# Minibinder substitutions against a bacterial cyclophilin-like domain

The starting design was a 67-residue minibinder that laid two helices across its target, a bacterial cyclophilin-like domain-containing protein. Helix 1 ran past target H39, C44 and the Q84–T88 loop. Helix 2 met that same loop, along with target L57, K59 and P71. The binder's connecting loop reached target H46 and the acidic pair E72 and D74.

Target sequence: MKLRLEVGNSRITASVIDSGTARDFLSLLPLQLRMGDLHRREKCAHLPRPLSESGTLTKNYEVGDLAYRLPEGDIAVFYRHDGQTVPTGLITIAKANSHLKALSAEGPVDVTIDLAK

Starting design: MTEELYEEKYNYLKDLYKYKKEEGRIKNKKDFDRDFGRGAKMILKLFPGLVSEEDMEKVKKELEKLN

All structures and binding effects described here were computed, not measured. Each design was made from the best design so far and compared with it. Substitutions always refer to the binder.

## The loop beside target H46

R25→I replaced an arginine that hydrogen-bonded to target H46 and formed salt bridges with target E72 and D74. The predicted effect on binding: a probable wash. Isoleucine still lay against H46, while binder R38 gained a salt bridge to target E53 and binder D15 and K20 lost polar links. The arginine's salt bridges appeared dispensable, but the starting design was kept.

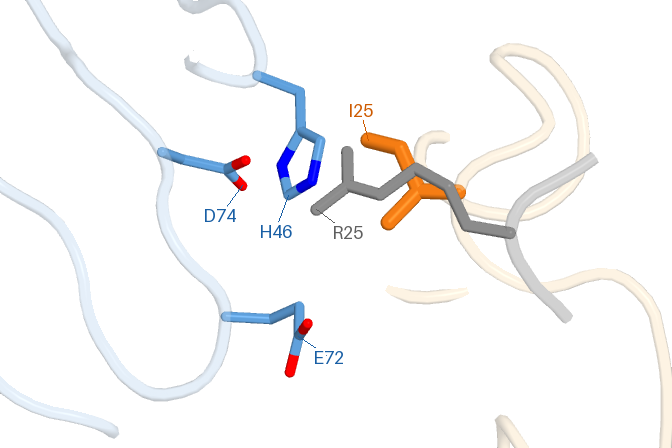
R25→I beside target H46, E72 and D74, with the old side chain gray, the new one orange and target residues blue. Throughout, dashed lines are the polar contacts of just the one model drawn; the description keeps to bonds found in a majority of the models.

R25→M exchanged the same arginine, with its links to target H46, E72 and D74, for a flexible, uncharged chain. Under this substitution, predicted binding was worse. The variant could not be placed reliably on the target. Lost charge alone seemed a poor explanation, since isoleucine had been tolerated.

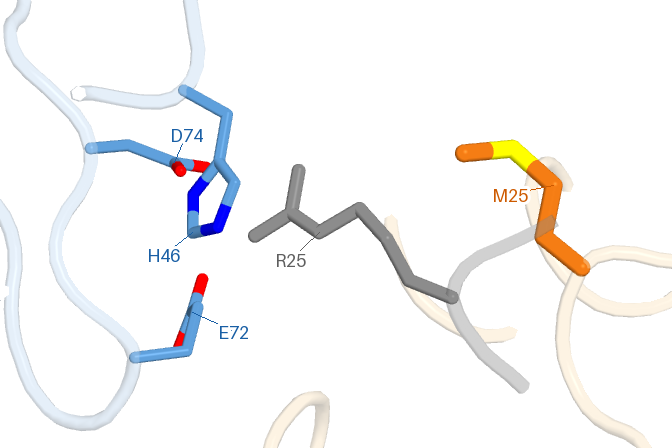
R25→M laid onto the earlier design's pose, near target H46, E72 and D74.

## Helix 1 and its neighbours on helix 2

Y12→F removed the hydroxyl from a ring seated among target H39, V86, P87 and T88. Bearing this substitution, the binder was predicted to bind far less strongly. No dependable binding geometry emerged, although so large a penalty suggested that the hydroxyl mattered in this partly polar site.

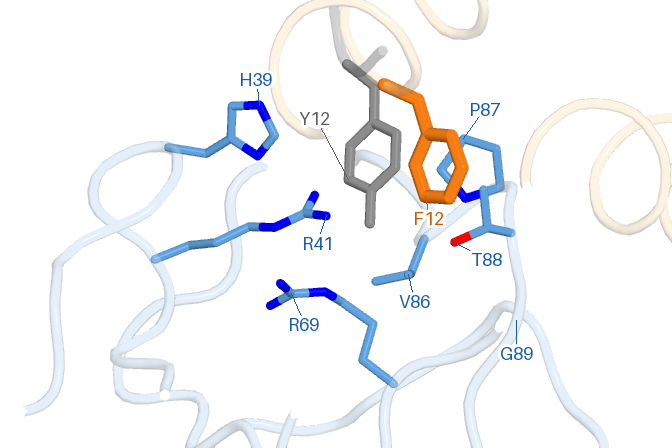
Y12→F laid onto the earlier design's pose, among target H39, R41, R69 and V86–G89.

Y12→T put a short hydroxyl-bearing side chain in place of the ring between target H39 and V86–T88. The modelled grip on the target was thereby loosened, and the binder's placement was again uncertain. Together, the two variants suggested that the site needed both the ring's reach and its polar tip.

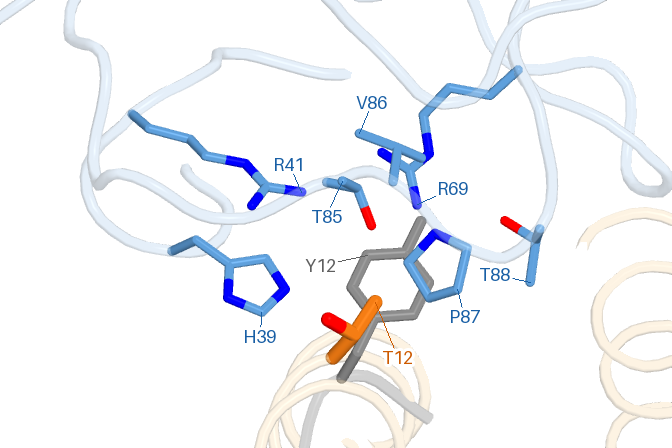
Y12→T among target H39, R41, R69 and T85–T88.

Y19→F + D35→W changed both helices. The tyrosine had touched target C44 and hydrogen-bonded to its backbone, while the aspartate had sat near the like charge of target E72. The predicted interaction benefited greatly, and this became the best design so far. Binder F19 rested against target G36, L38 and C44, and binder W35 lay against E72. Target D74 switched its salt bridge from binder R25 to K20. Broader nonpolar contact and relief of charge repulsion were both plausible causes, but neither substitution was tested alone.

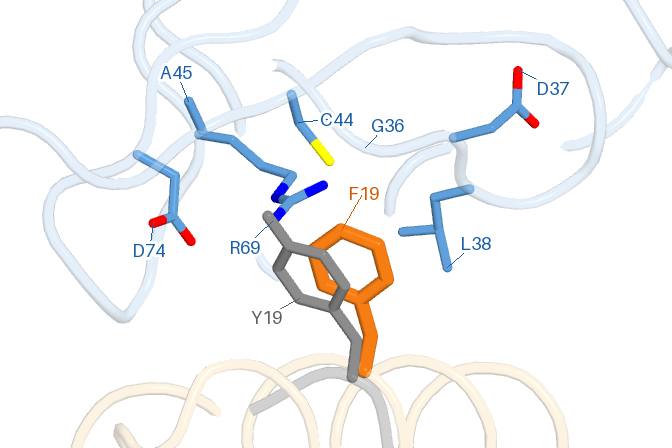
Y19→F among target G36–L38, C44, A45, R69 and D74.

D15→E + K45→G lengthened an acid that hydrogen-bonded to target H39 and removed a side chain resting on target L57. The pair was expected to weaken binding severely. No trustworthy arrangement of the complex was found. Glycine might have destabilized helix 2 as well as giving up contact, though this design could not separate the two changes.

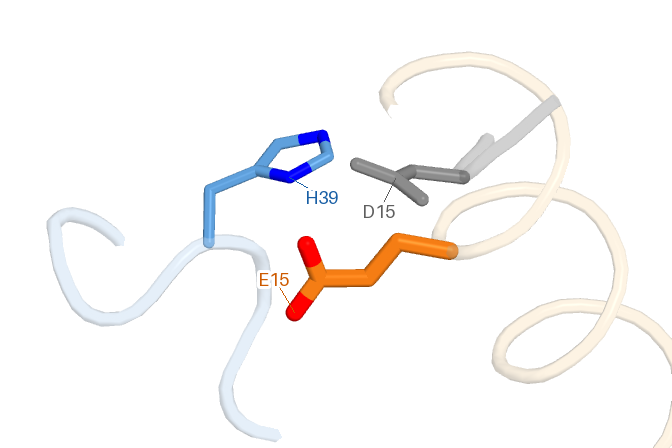
D15→E beside target H39.

L13→V + K45→I replaced a leucine that grazed target T88 and the lysine lying on target L57. The computed verdict: probable impairment. Valine made no consistent target contact, isoleucine only brushed L57, and binder W35 lost its contact with target E72. Both new residues branch close to the backbone, which tends to suit helices poorly, so either could have contributed.

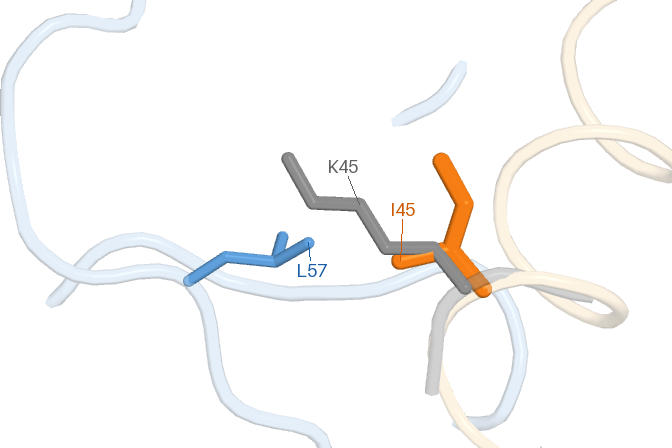
K45→I beside target L57.

## Facing target L57–K59 and P87

L46→Q put a polar amide where leucine had nestled against target L57, T58 and K59. With this change, predicted binding was far worse. Glutamine only skimmed those residues and target V86–G89, and binder K45 lost contact with L57. Binder Y12 gained hydrogen bonds, but these apparently could not make up for the loss of a snug nonpolar fit.

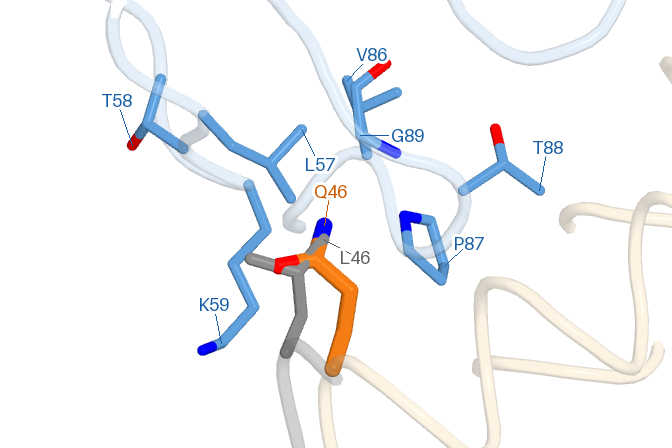
L46→Q near target L57–K59 and V86–G89.

K9→I replaced a lysine that leaned on target P87. Carrying isoleucine, the binder was predicted to bind more strongly, and it became the best design so far. The P87 contact remained, binder E8 settled against target Q84, and binder Y12 gained a hydrogen bond to target T88. A nonpolar side chain probably suited the proline ring better than a charged one.

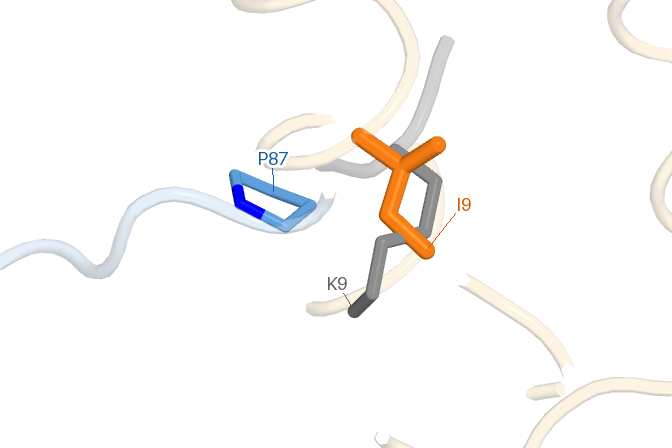
K9→I beside target P87.

The binder was next altered by L46→W, at the leucine that touched target L57–K59 and made a backbone hydrogen bond to K59. Its modelled grip was sharply loosened. Tryptophan reached the same residues, but the hydrogen bond disappeared, as did the contacts of binder K45 with target L57 and binder F47 with target P87. The bulky ring may have wedged this end of the helix away.

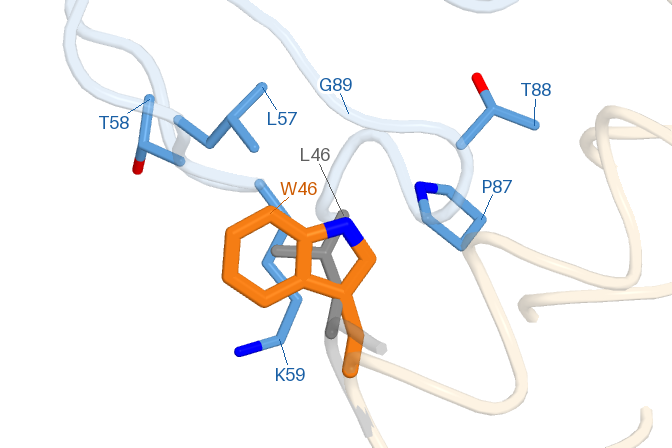
L46→W near target L57–K59 and P87–G89.

I9→M swapped the isoleucine on target P87 for a longer, unbranched chain. The predicted interaction was essentially unaffected, and isoleucine stayed. Methionine covered the same proline, consistent with a position that favored nonpolar character without demanding one shape.

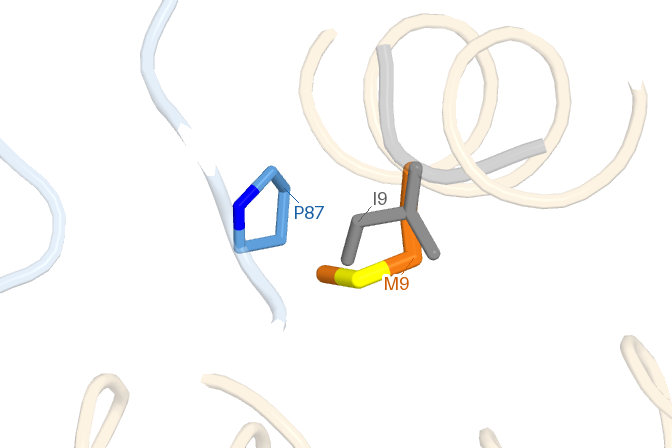
I9→M beside target P87.

## Around target P71, E72 and D74

K20→S shortened a lysine that lay along target E72 and formed a salt bridge with target D74. The substitution was expected to weaken binding. Serine hydrogen-bonded to E72, but the salt bridge was gone, and binder Y12 lost its hydrogen bond to target T88. A long, positive side chain seemed the better match for this acidic patch.

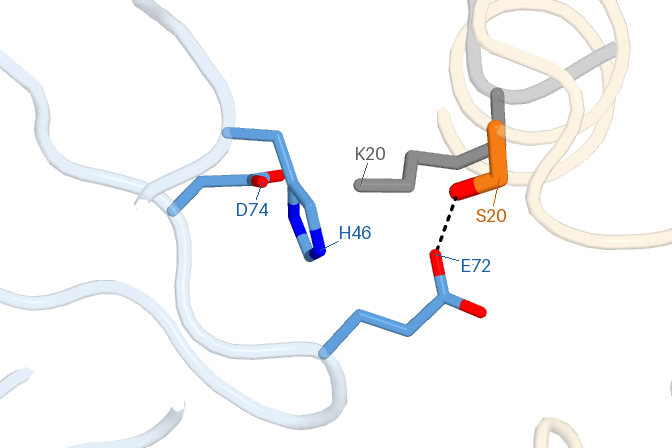
K20→S near target H46, E72 and D74.

G39→N added a side chain where glycine had scarcely reached target P71 and T88. The predicted effect: probable improvement, making this the best design so far. Asparagine fitted against both residues and hydrogen-bonded to target E72. Binder F19 gained contact with target D37 and binder M42 with P71, although binder K45 left target L57. The amide likely filled a gap while supplying a polar partner.

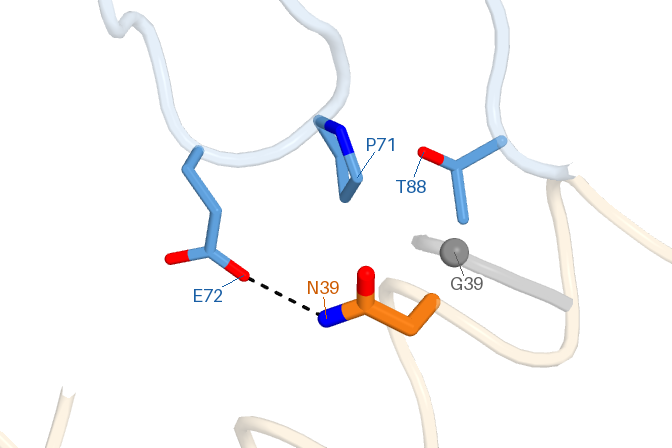
G39→N among target P71, E72 and T88.

N39→P replaced that asparagine, which spanned target P71, E72 and T88. Under this substitution, computed binding was far worse. Proline retained only the P71 contact. It could not donate the hydrogen bond to E72, and its ring probably strained helix 2 as well.

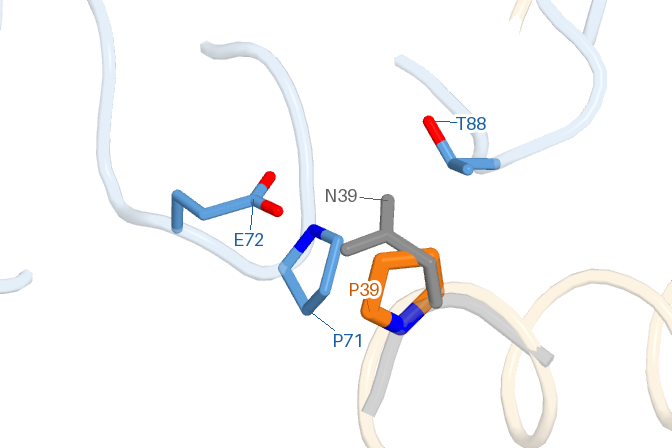
N39→P among target P71, E72 and T88.

## Along both helices

D15→E, this time alone, lengthened the aspartate resting against target H39. With glutamate, the binder was predicted to bind with about the same strength, and aspartate was kept. The H39 contact persisted. This pointed to K45→G as the likelier cause of the earlier pair's penalty, although the surrounding design had since changed.

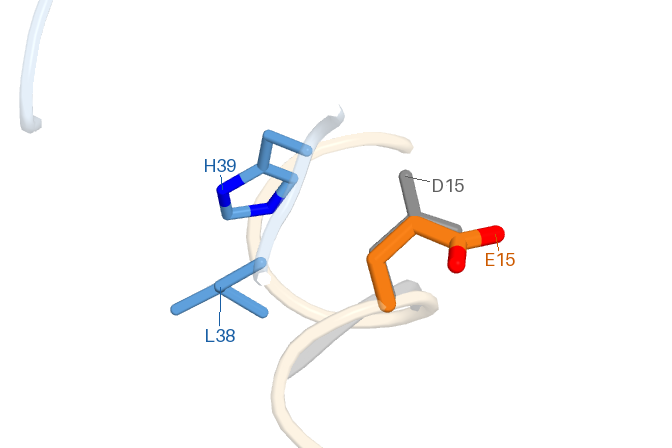
D15→E beside target L38 and H39.

W35→F altered the tryptophan that now both touched and hydrogen-bonded to target E72. The modelled grip was left much as it was, and tryptophan stayed. Phenylalanine lay against E72 without the hydrogen bond, suggesting that an uncharged aromatic surface was sufficient.

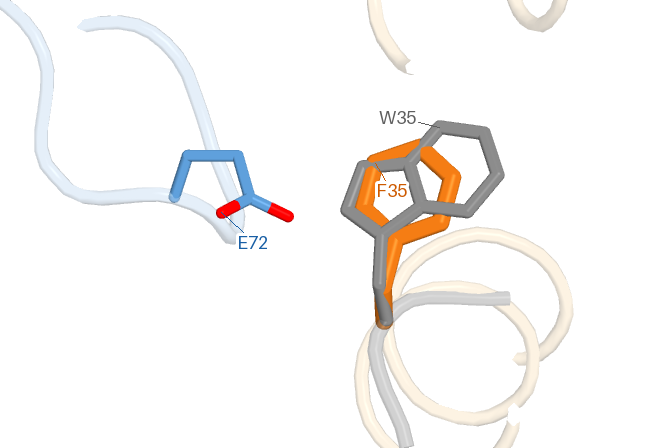
W35→F beside target E72.

L16→M + L46→M changed one leucine that only brushed target L38, H39 and R69, and another seated on target L57, K59 and T88. The computed interaction was largely unaffected, so the pair was not carried forward. Binder M16 pressed against target L38, R69 and E72. Binder M46 kept the leucine's contacts, including the backbone hydrogen bond to K59, and added target T58. Binder Y12 and F19 lost some contacts, so gains and losses may have cancelled.

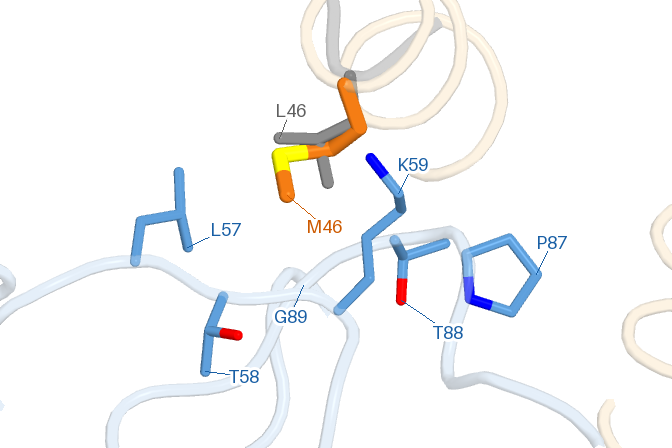
L46→M near target L57–K59 and P87–G89.

R38→P replaced an arginine lying against target P71. The substitution was expected to leave binding about as it was, and arginine was retained. Proline kept the P71 contact, so the charge seemed unnecessary. The contacts did not explain why the helix accommodated proline here.

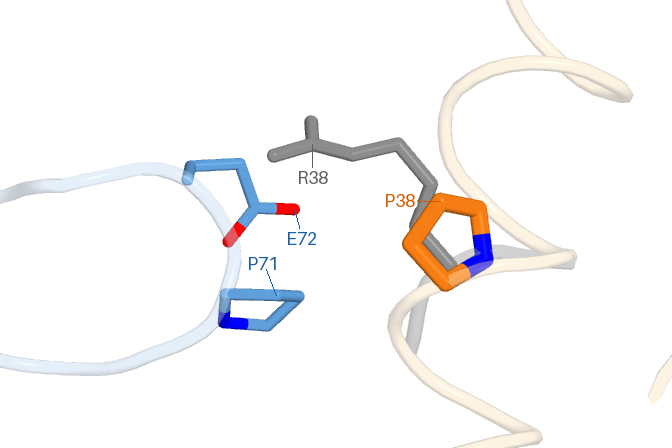
R38→P beside target P71 and E72.

## The whole interface

The best design overall carried K9→I + Y19→F + D35→W + G39→N. It was predicted to bind far better than the starting design, and its interface was modelled with confidence.

Final design: MTEELYEEIYNYLKDLYKFKKEEGRIKNKKDFDRWFGRNAKMILKLFPGLVSEEDMEKVKKELEKLN

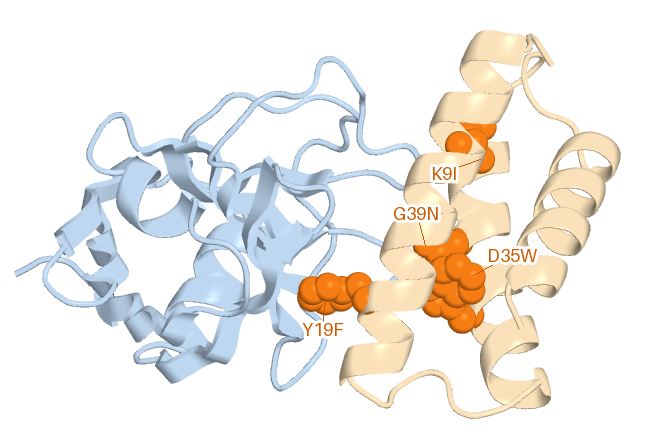
The final complex, with the target pale blue, the binder pale orange and side chains that differ from the start as orange spheres.

On binder helix 1, the predictions favored tyrosine at 12, with its ring and hydroxyl between target H39 and V86–T88. They also favored isoleucine or methionine at 9 over target P87, and lysine at 20 beside target E72 and D74. Phenylalanine at binder 19, against target G36–L38 and C44, was favored jointly with an aromatic residue in place of the acid at binder 35.

On helix 2, they favored asparagine at 39, bridging target P71, E72 and T88. Binder position 46 suited a medium-sized nonpolar chain against target L57–K59: leucine, or methionine in the one pairing tested. Binder M42, I43 and F47 completed the nonpolar face but were never varied, while positions 15, 25 and 38 tolerated certain changes.

The predictions argued against trimming binder Y12, shortening K20, or placing methionine at 25, proline at 39, or glutamine or tryptophan at 46. Glycine and isoleucine at binder 45 were also suspect, though each was tested only alongside another substitution.